Scientist: The target is RNA polymerase, sigma-24 subunit, ECF subfamily, from Bacteroidota.

Target sequence: MATTALNDERLWQNLRLNEERAFSTLFERYYPQLLGYGNSLLSDPEKVKDCVQNVFMDVWRYRHALTDKVVVKTYLLSSLRKRIARLNEREHIFQKTTNLDAVEFSLNFSIEDQLIADEETAAKVQQLNRLINALPTRQKEALYLRYHQGLAVDQIAEILNINHQSVSNLLHRAILCLRKDWVGDLALLFLLLQIS

Starting minibinder sequence: SPLLKKGLKELETRAEAIDNNEGESIEGSAEKIIAAARYAKGQNPSKEEKKNLLRLAKKFLKKLGDEDEEKAEELREIIKELEESL

Predicted structure:
Amino acid sequence: MATTALNDERLWQNLRLNEERAFSTLFERYYPQLLGYGNSLLSDPEKVKDCVQNVFMDVWRYRHALTDKVVVKTYLLSSLRKRIARLNEREHIFQKTTNLDAVEFSLNFSIEDQLIADEETAAKVQQLNRLINALPTRQKEALYLRYHQGLAVDQIAEILNINHQSVSNLLHRAILCLRKDWVGDLALLFLLLQIS
Amino acid sequence: SPLLKKGLKELETRAEAIDNNEGESIEGSAEKIIAAARYAKGQNPSKEEKKNLLRLAKKFLKKLGDEDEEKAEELREIIKELEESL
């Protein structure tokens, strides 16, 4: 699709130079993706919406102090994760929370109704949801960032604030757990991971 | 197959995101193409579906370059199989 005139690097530079249109373009480009990730991290949709809006408000407000070169998607997702972690810390009554480890992650696969009209397909989607929900929280989050957000291992490491090897281990462990309990065509497992 | 059709649509979206430099991983998109092609092999894909997979596989093999030789070899194998079946 050729509707986008500028890549993220150019938009980021223009944003730092007070161009409101660059900001609006980045907002429209990434708002849905941030909203999706936020909803996986926090169950209150209104609080998620507020957190996402505040991420973009801070980007605009402090645009002159922003780092010159970033992968914009990674920066925004990381900023959202940190904001939600701080929100969770303030709202817990009896538990001191570590920054990123305190963040809960839930993943709920949703596939279009026309695809699940087939009883066999619906059963496989339910199986995948059960297997993913049985994974440790950090494995679920790494899996989401890799397959749903399409991020590279280094980008995931930046968002989760852990090293590259730790991300690779999380993903490897997640895939091993899915493969161990998956009943059916392995190619179908990987396809479902990528279209959900 | 409805699942294969959905997979191909997602791959087109990912290809456009990469062309627009929207932070999409080339390695991750290569994984998606490999998964879609392997699933398609068991689904008796149409000639049009094979041509779409072939086009996408070639596109991402070129973009992948030298960054991941293991995935590049998988894409070359897939391309060879698709060309032979057409």

All structures and binding effects discussed here are inferred by computation rather than measured.

The first trial is E10V+N20F+E31A. Binder E31 forms a salt bridge with target R146, while E10 grazes target I195 and N20 brushes target T4, N7 and D8. What happens?

Colleague: Predicted affinity decreases, so the starting design remains the reference, the best design so far. No reliable bound arrangement emerges, leaving the responsible substitution unclear.

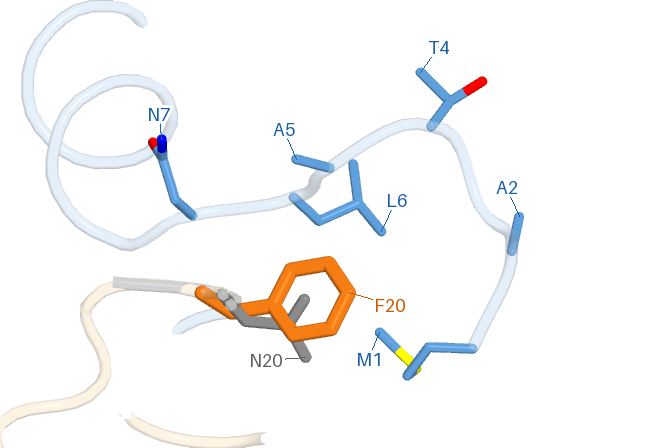
N20F with target T4, L6 and N7, showing the old side chain in gray, the new one in orange and target residues in blue. Dashes in these pictures mark polar contacts in a single prediction; a bond that most other predictions lack is treated as absent in the text.

Scientist: What about E16I+E24S? E16, in the binder's first helix, has no stable partner, and loop residue E24 pairs with target K73.

Colleague: Predicted binding is essentially unchanged, and the reference stays. I16 finds no partner, S24 skims target G150, and binder K32 moves its hydrogen bond from the target's Y147 backbone to Q194. The K73 salt bridge appears dispensable.

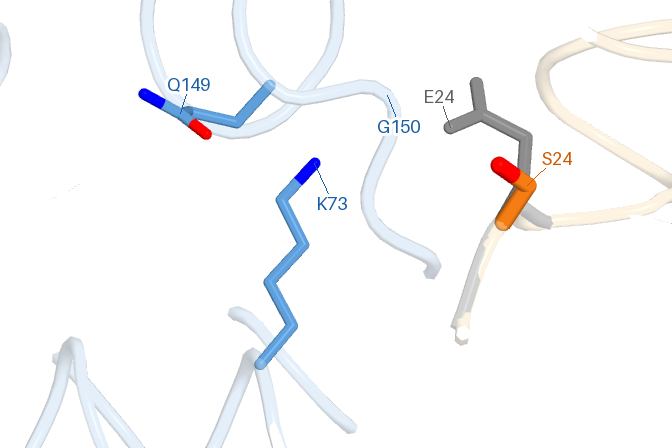
E24S with target K73, Q149 and G150.

Scientist: In L3A+E27M, first-helix L3 rests against target T121, and second-helix E27 just reaches target R146. How does that fare?

Colleague: The pair is predicted to weaken binding and is dropped. The variant cannot be placed with confidence. Shortening leucine may sacrifice hydrophobic contact, but E27M could also contribute.

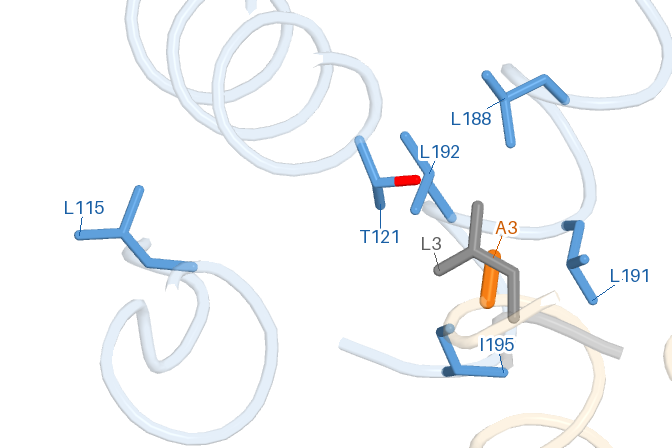
L3A with target L115, T121, L191 and L192.

Scientist: Next is K32A+Q43N. In the second helix, K32 hydrogen-bonds to the target's Y147 backbone and lies against its Q194. Loop residue Q43 has no lasting contact.

Colleague: Predicted affinity increases greatly, and this becomes the reference. A32 still meets target Q194, which now hydrogen-bonds with binder R14, while N43 stays unengaged. Removing the long lysine may let the surfaces settle together, although neither substitution is tested alone.

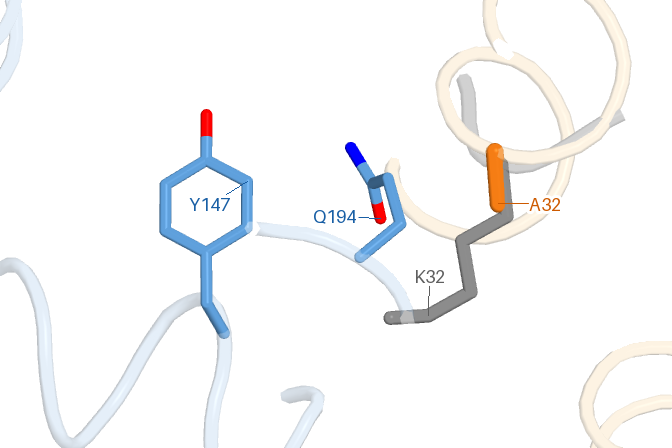
K32A with target Y147 and Q194.

Scientist: And E10V by itself? In this reference, first-helix E10 sits against target I195.

Colleague: That gives a predicted gain and is carried forward. V10 keeps the same partner, and a nonpolar side chain plausibly suits isoleucine better than a charged one does. This suggests the first trial's loss came from N20F or E31A, though the background differs.

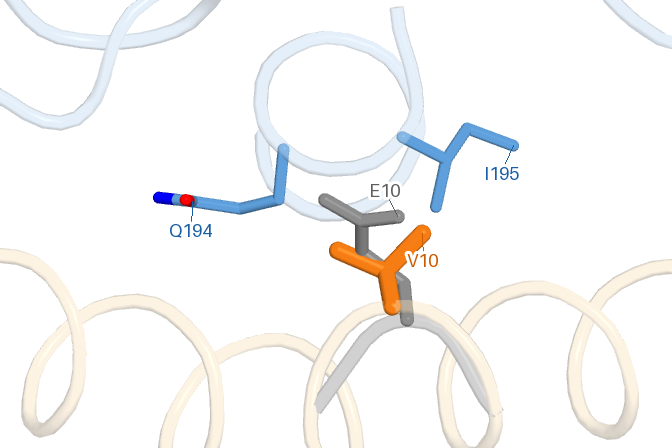
E10V with target Q194 and I195.

Scientist: Consider P2W+G28W+E31L. P2, at the start of the first helix, grazes target L115, and second-helix G28 brushes target R146 and Q194. E31 pairs with R146 and both touches and hydrogen-bonds to target Y147.

Colleague: The predicted loss is large, so none is kept. W2 lies against target L115 and A117, and W28 against target R146, Y147, G150 and Q194. However, L31 only skims R146 and Q194, binder K6 leaves target L115, and binder S25 loses target R146 and A152. The added bulk may disturb the fit, and leucine cannot replace a salt bridge.

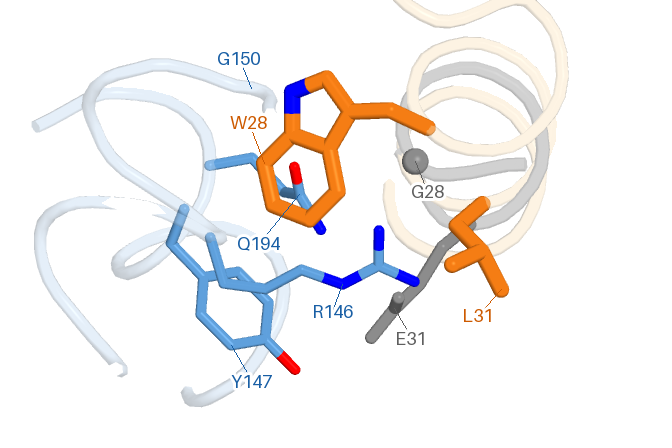
G28W+E31L with target R146, Y147, G150 and Q194.

Scientist: What does P2A+G23L+E31D do? P2 and E31 start from those same contacts, and the backbone of loop residue G23 hydrogen-bonds to target Q155.

Colleague: It is predicted to diminish binding sharply, and the reference holds. A2 has no stable contact, L23 meets target V71, K73 and Q155, and D31 retains target R146 but loses Y147. Binder E22 also loses its backbone bond to target Y30. Leucine may distort the loop, or aspartate may be too short.

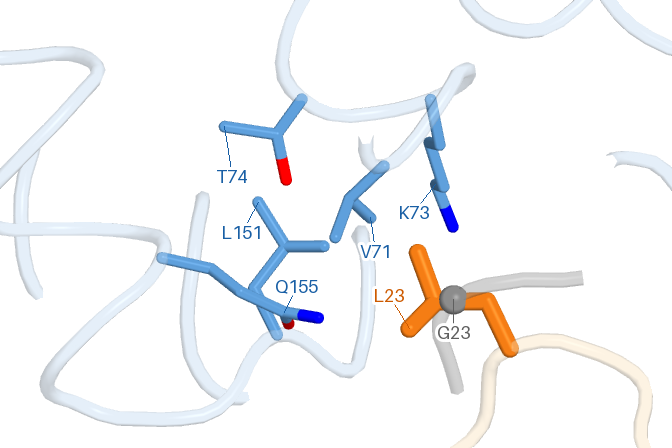
G23L with target V71, K73 and Q155.

Scientist: Then comes G7A+E24I+G42N. First-helix G7 lightly touches target L191 and I195, E24 now rests on target G150, and second-helix G42 has no regular partner.

Colleague: Together they are predicted to strengthen binding, making a new reference. Contacts at those positions stay much the same, while binder N20 gains contact with target L6. Alanine may stabilize the helix, and isoleucine may suit the surface at G150, but the contacts do not settle the cause.

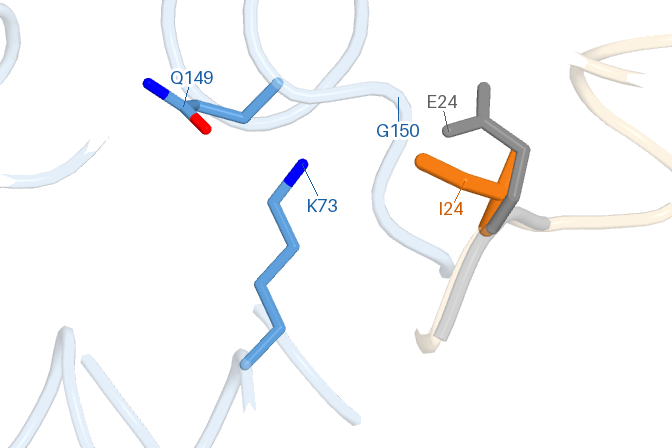
E24I with target K73, Q149 and G150.

Scientist: How about E22P? This loop glutamate lies along target R29, forms a salt bridge with it, and hydrogen-bonds through its backbone to target Y30.

Colleague: Predicted affinity decreases steeply, so E22 stays. P22 has no persistent contact. Binder R14, G23 and I24 lose their links to target Y147, Q155 and G150, respectively, although binder A7 and N20 gain packing with target L191 and N7. Proline lacks both the charge and a backbone NH, and its ring probably reshapes the loop.

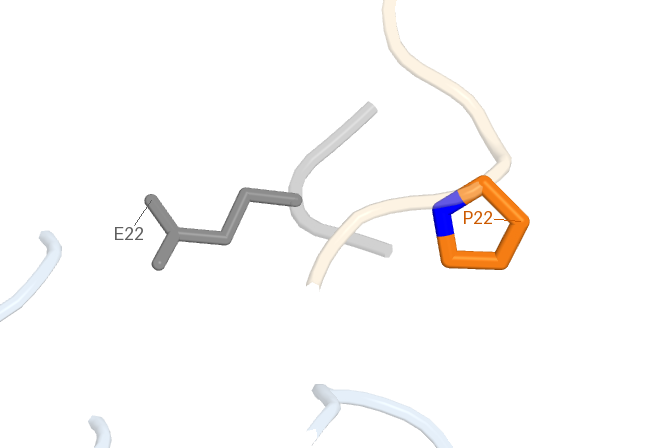
E22P, with the earlier binder laid onto the new pose and no target residues drawn.

Scientist: Take L3D+A7P+R14M, all in the first helix. L3 nestles among target L115, T121, L191 and L192, and A7 grazes target L191 and I195. R14 hydrogen-bonds to the target's Y147 and Q194 backbones and its Q194 side chain.

Colleague: A large predicted loss leaves the reference in place. There is no dependable bound model to interpret. A charge among leucines, a proline within a helix and the removal of arginine's hydrogen bond donors are all plausible causes.

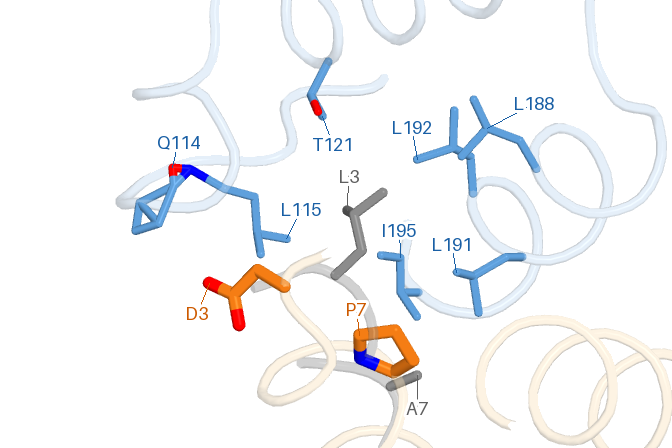
L3D+A7P, laid onto the earlier design's pose, with target L115, T121, L191, L192 and I195.

Scientist: What follows from A35E? This second-helix alanine sits against target F190.

Colleague: Predicted affinity holds about level, and A35 is retained. E35 touches target F190 and Q194, while binder S25 loses its hydrogen bond to target R146. The site seems to have room for a longer side chain without rewarding it.

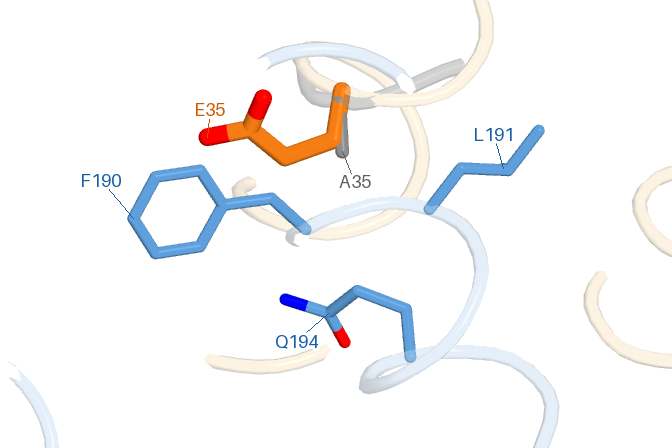
A35E with target F190, L191 and Q194.

Scientist: And K6M+Y39E? First-helix K6 lies across target L115 and I195, and second-helix Y39 covers target L188 and L191.

Colleague: This is predicted to weaken binding greatly and is set aside. M6 keeps the lysine's partners. E39 still touches L191, but loses L188 and sits near the negatively charged target D185. Binder S25 loses target L151, while binder N20 and A35 gain target R29 and L191. Repulsion and lost aromatic packing are likely causes, though K6M may share responsibility.

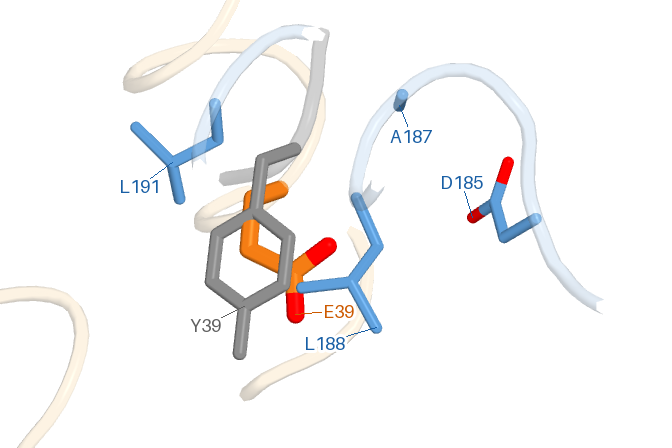
Y39E with target D185, A187, L188 and L191.

Scientist: V10M replaces the valine resting on target I195. What is the result?

Colleague: There is little predicted difference, so the reference keeps V10. M10 contacts target Q194 instead, binder E31 gains a hydrogen bond to target Y147, and binder R14 loses its bond to the Q194 backbone. Either nonpolar side chain appears acceptable here.

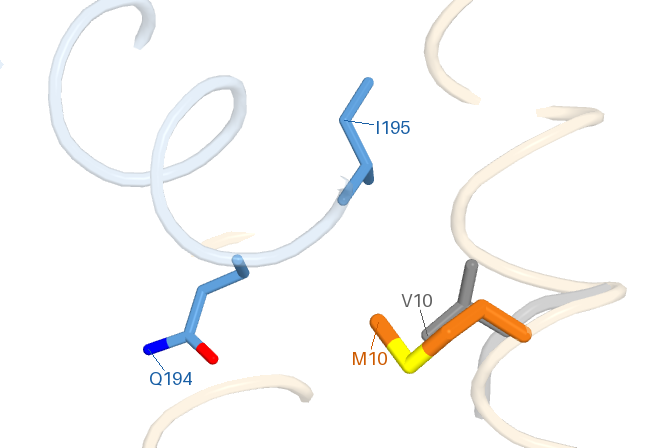
V10M with target Q194 and I195.

Scientist: In K6M+G23N, K6 again starts against target L115 and I195, and G23 has its backbone bond to target Q155. How does it compare?

Colleague: Predicted affinity decreases markedly, and neither is adopted. M6 retains only L115, and N23 hydrogen-bonds to target D8 in place of Q155. Binder N20 loses target L6 and D8, and binder R14 loses target Y147, though binder Y39 gains target A187. The loop may need glycine's flexibility, which would also fit G23L, but K6M again confounds the comparison.

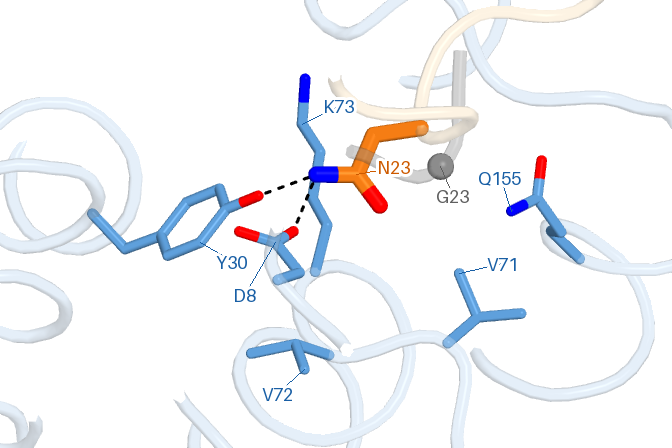
G23N with target D8, Y30, V71 and Q155.

Scientist: What about E22D+E27W+A36W? E22 engages target R29 and Y30, while second-helix E27 and A36 only brush target R146 and L191, respectively.

Colleague: The combination brings a large predicted loss and is discarded. D22 loses those partners and lies near the like-charged target D8. W27 has no stable contact, and W36 leans on L191. Binder N20 loses target L6, and binder S25 loses target R146 and L151. Glutamate's reach may matter as well as its charge, although the tryptophans could also disturb the fit.

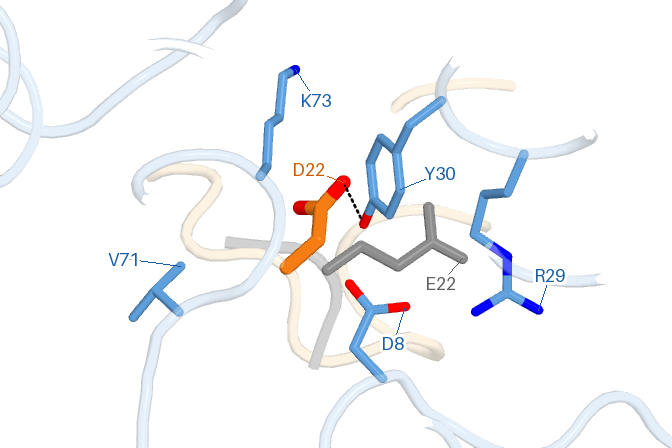
E22D with target D8, R29 and Y30.

Scientist: Next is S25G+E31Q. Loop residue S25 hydrogen-bonds to target R146, pairs backbone to backbone with target G150, and touches target L151 and A152. E31 has its salt bridge to R146.

Colleague: These are predicted to diminish binding severely, so the reference stands. G25 keeps only the backbone bond, and Q31 merely grazes target Y147 and Q194. Both substitutions release R146, which probably explains the result, though their shares cannot be separated.

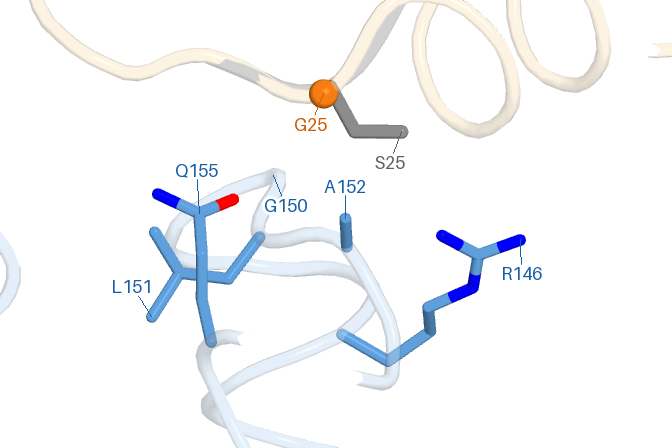
S25G with target R146, G150, L151 and A152.

Scientist: How does L3S+E27S fare? L3 sits among target L115, T121, L191 and L192, and E27 just reaches target R146.

Colleague: Predicted affinity decreases, and the pair is not kept. S3 makes only glancing contact with target T121, L191 and I195, and S27 has no steady partner. Serine is probably too small and polar for this patch, consistent with the alanine and aspartate variants, although none isolates position 3.

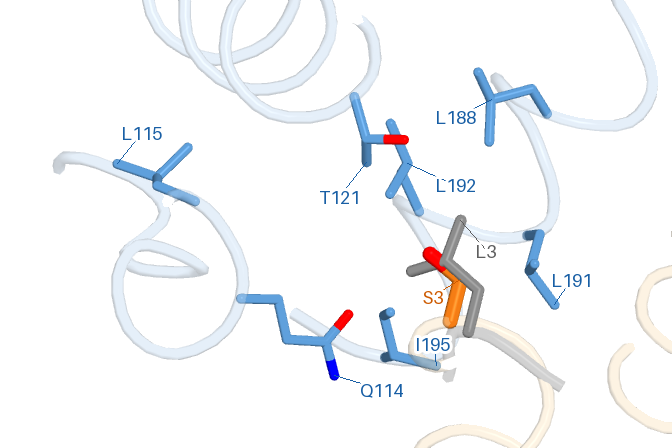
L3S with target L115, T121, L191, L192 and I195.

Scientist: And R38M? This second-helix arginine lightly touches target A187.

Colleague: Binding is predicted to stay about the same, so R38 remains. M38 also just brushes A187, and binder A7 settles against target L191. Position 38 seems too peripheral for this exchange to matter.

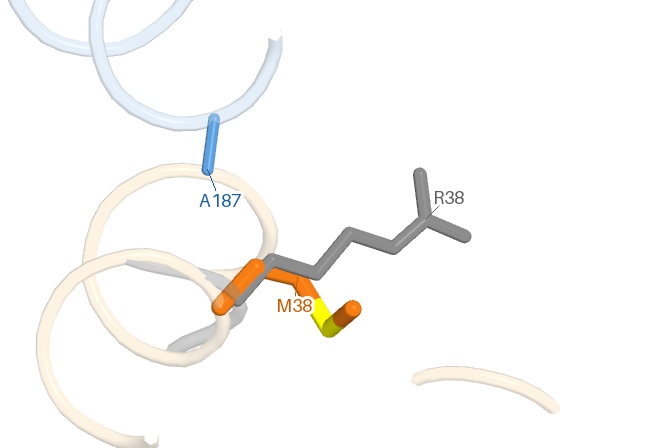
R38M with target A187.

Scientist: Which design is best overall?

Colleague: The one carrying G7A+E10V+E24I+K32A+G42N+Q43N. Its interface is modelled with confidence, and it shows a large predicted gain over the start.

Its sequence is: SPLLKKALKVLETRAEAIDNNEGISIEGSAEAIIAAARYAKNNNPSKEEKKNLLRLAKKFLKKLGDEDEEKAEELREIIKELEESL

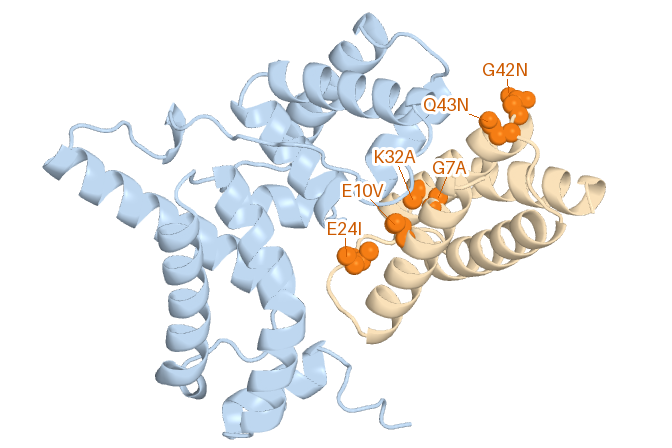
The whole final complex, with the target in pale blue, the binder in pale orange and side chains that differ from the start as orange spheres.

Scientist: What does this target want from a binder?

Colleague: The predictions favor nonpolar packing against the target's L115, L188, L191, L192 and I195. The binder supplies it with leucine at 3, valine or methionine at 10, tyrosine at 39 and the long lysine side chain at 6. Alanine fits at 32 beside target Q194, where binder R14 provides hydrogen bonds, and position 35 accepts alanine or glutamate against target F190.

They also favor a precise polar arrangement: binder E22 reaching target R29 and Y30, glycine at 23 bonding to target Q155, and binder S25 and E31 holding target R146. Positions 24 and 38 appear more permissive.

The predictions argue against proline at 22 and, less certainly because the substitutions come in groups, against small or charged residues at 3, a shorter acid at 22, side chains at 23, tryptophan at 28, replacing S25 or E31, and an acid at 39 near target D185. In these models, extra hydrophobic contact does not make up for disrupting that polar arrangement.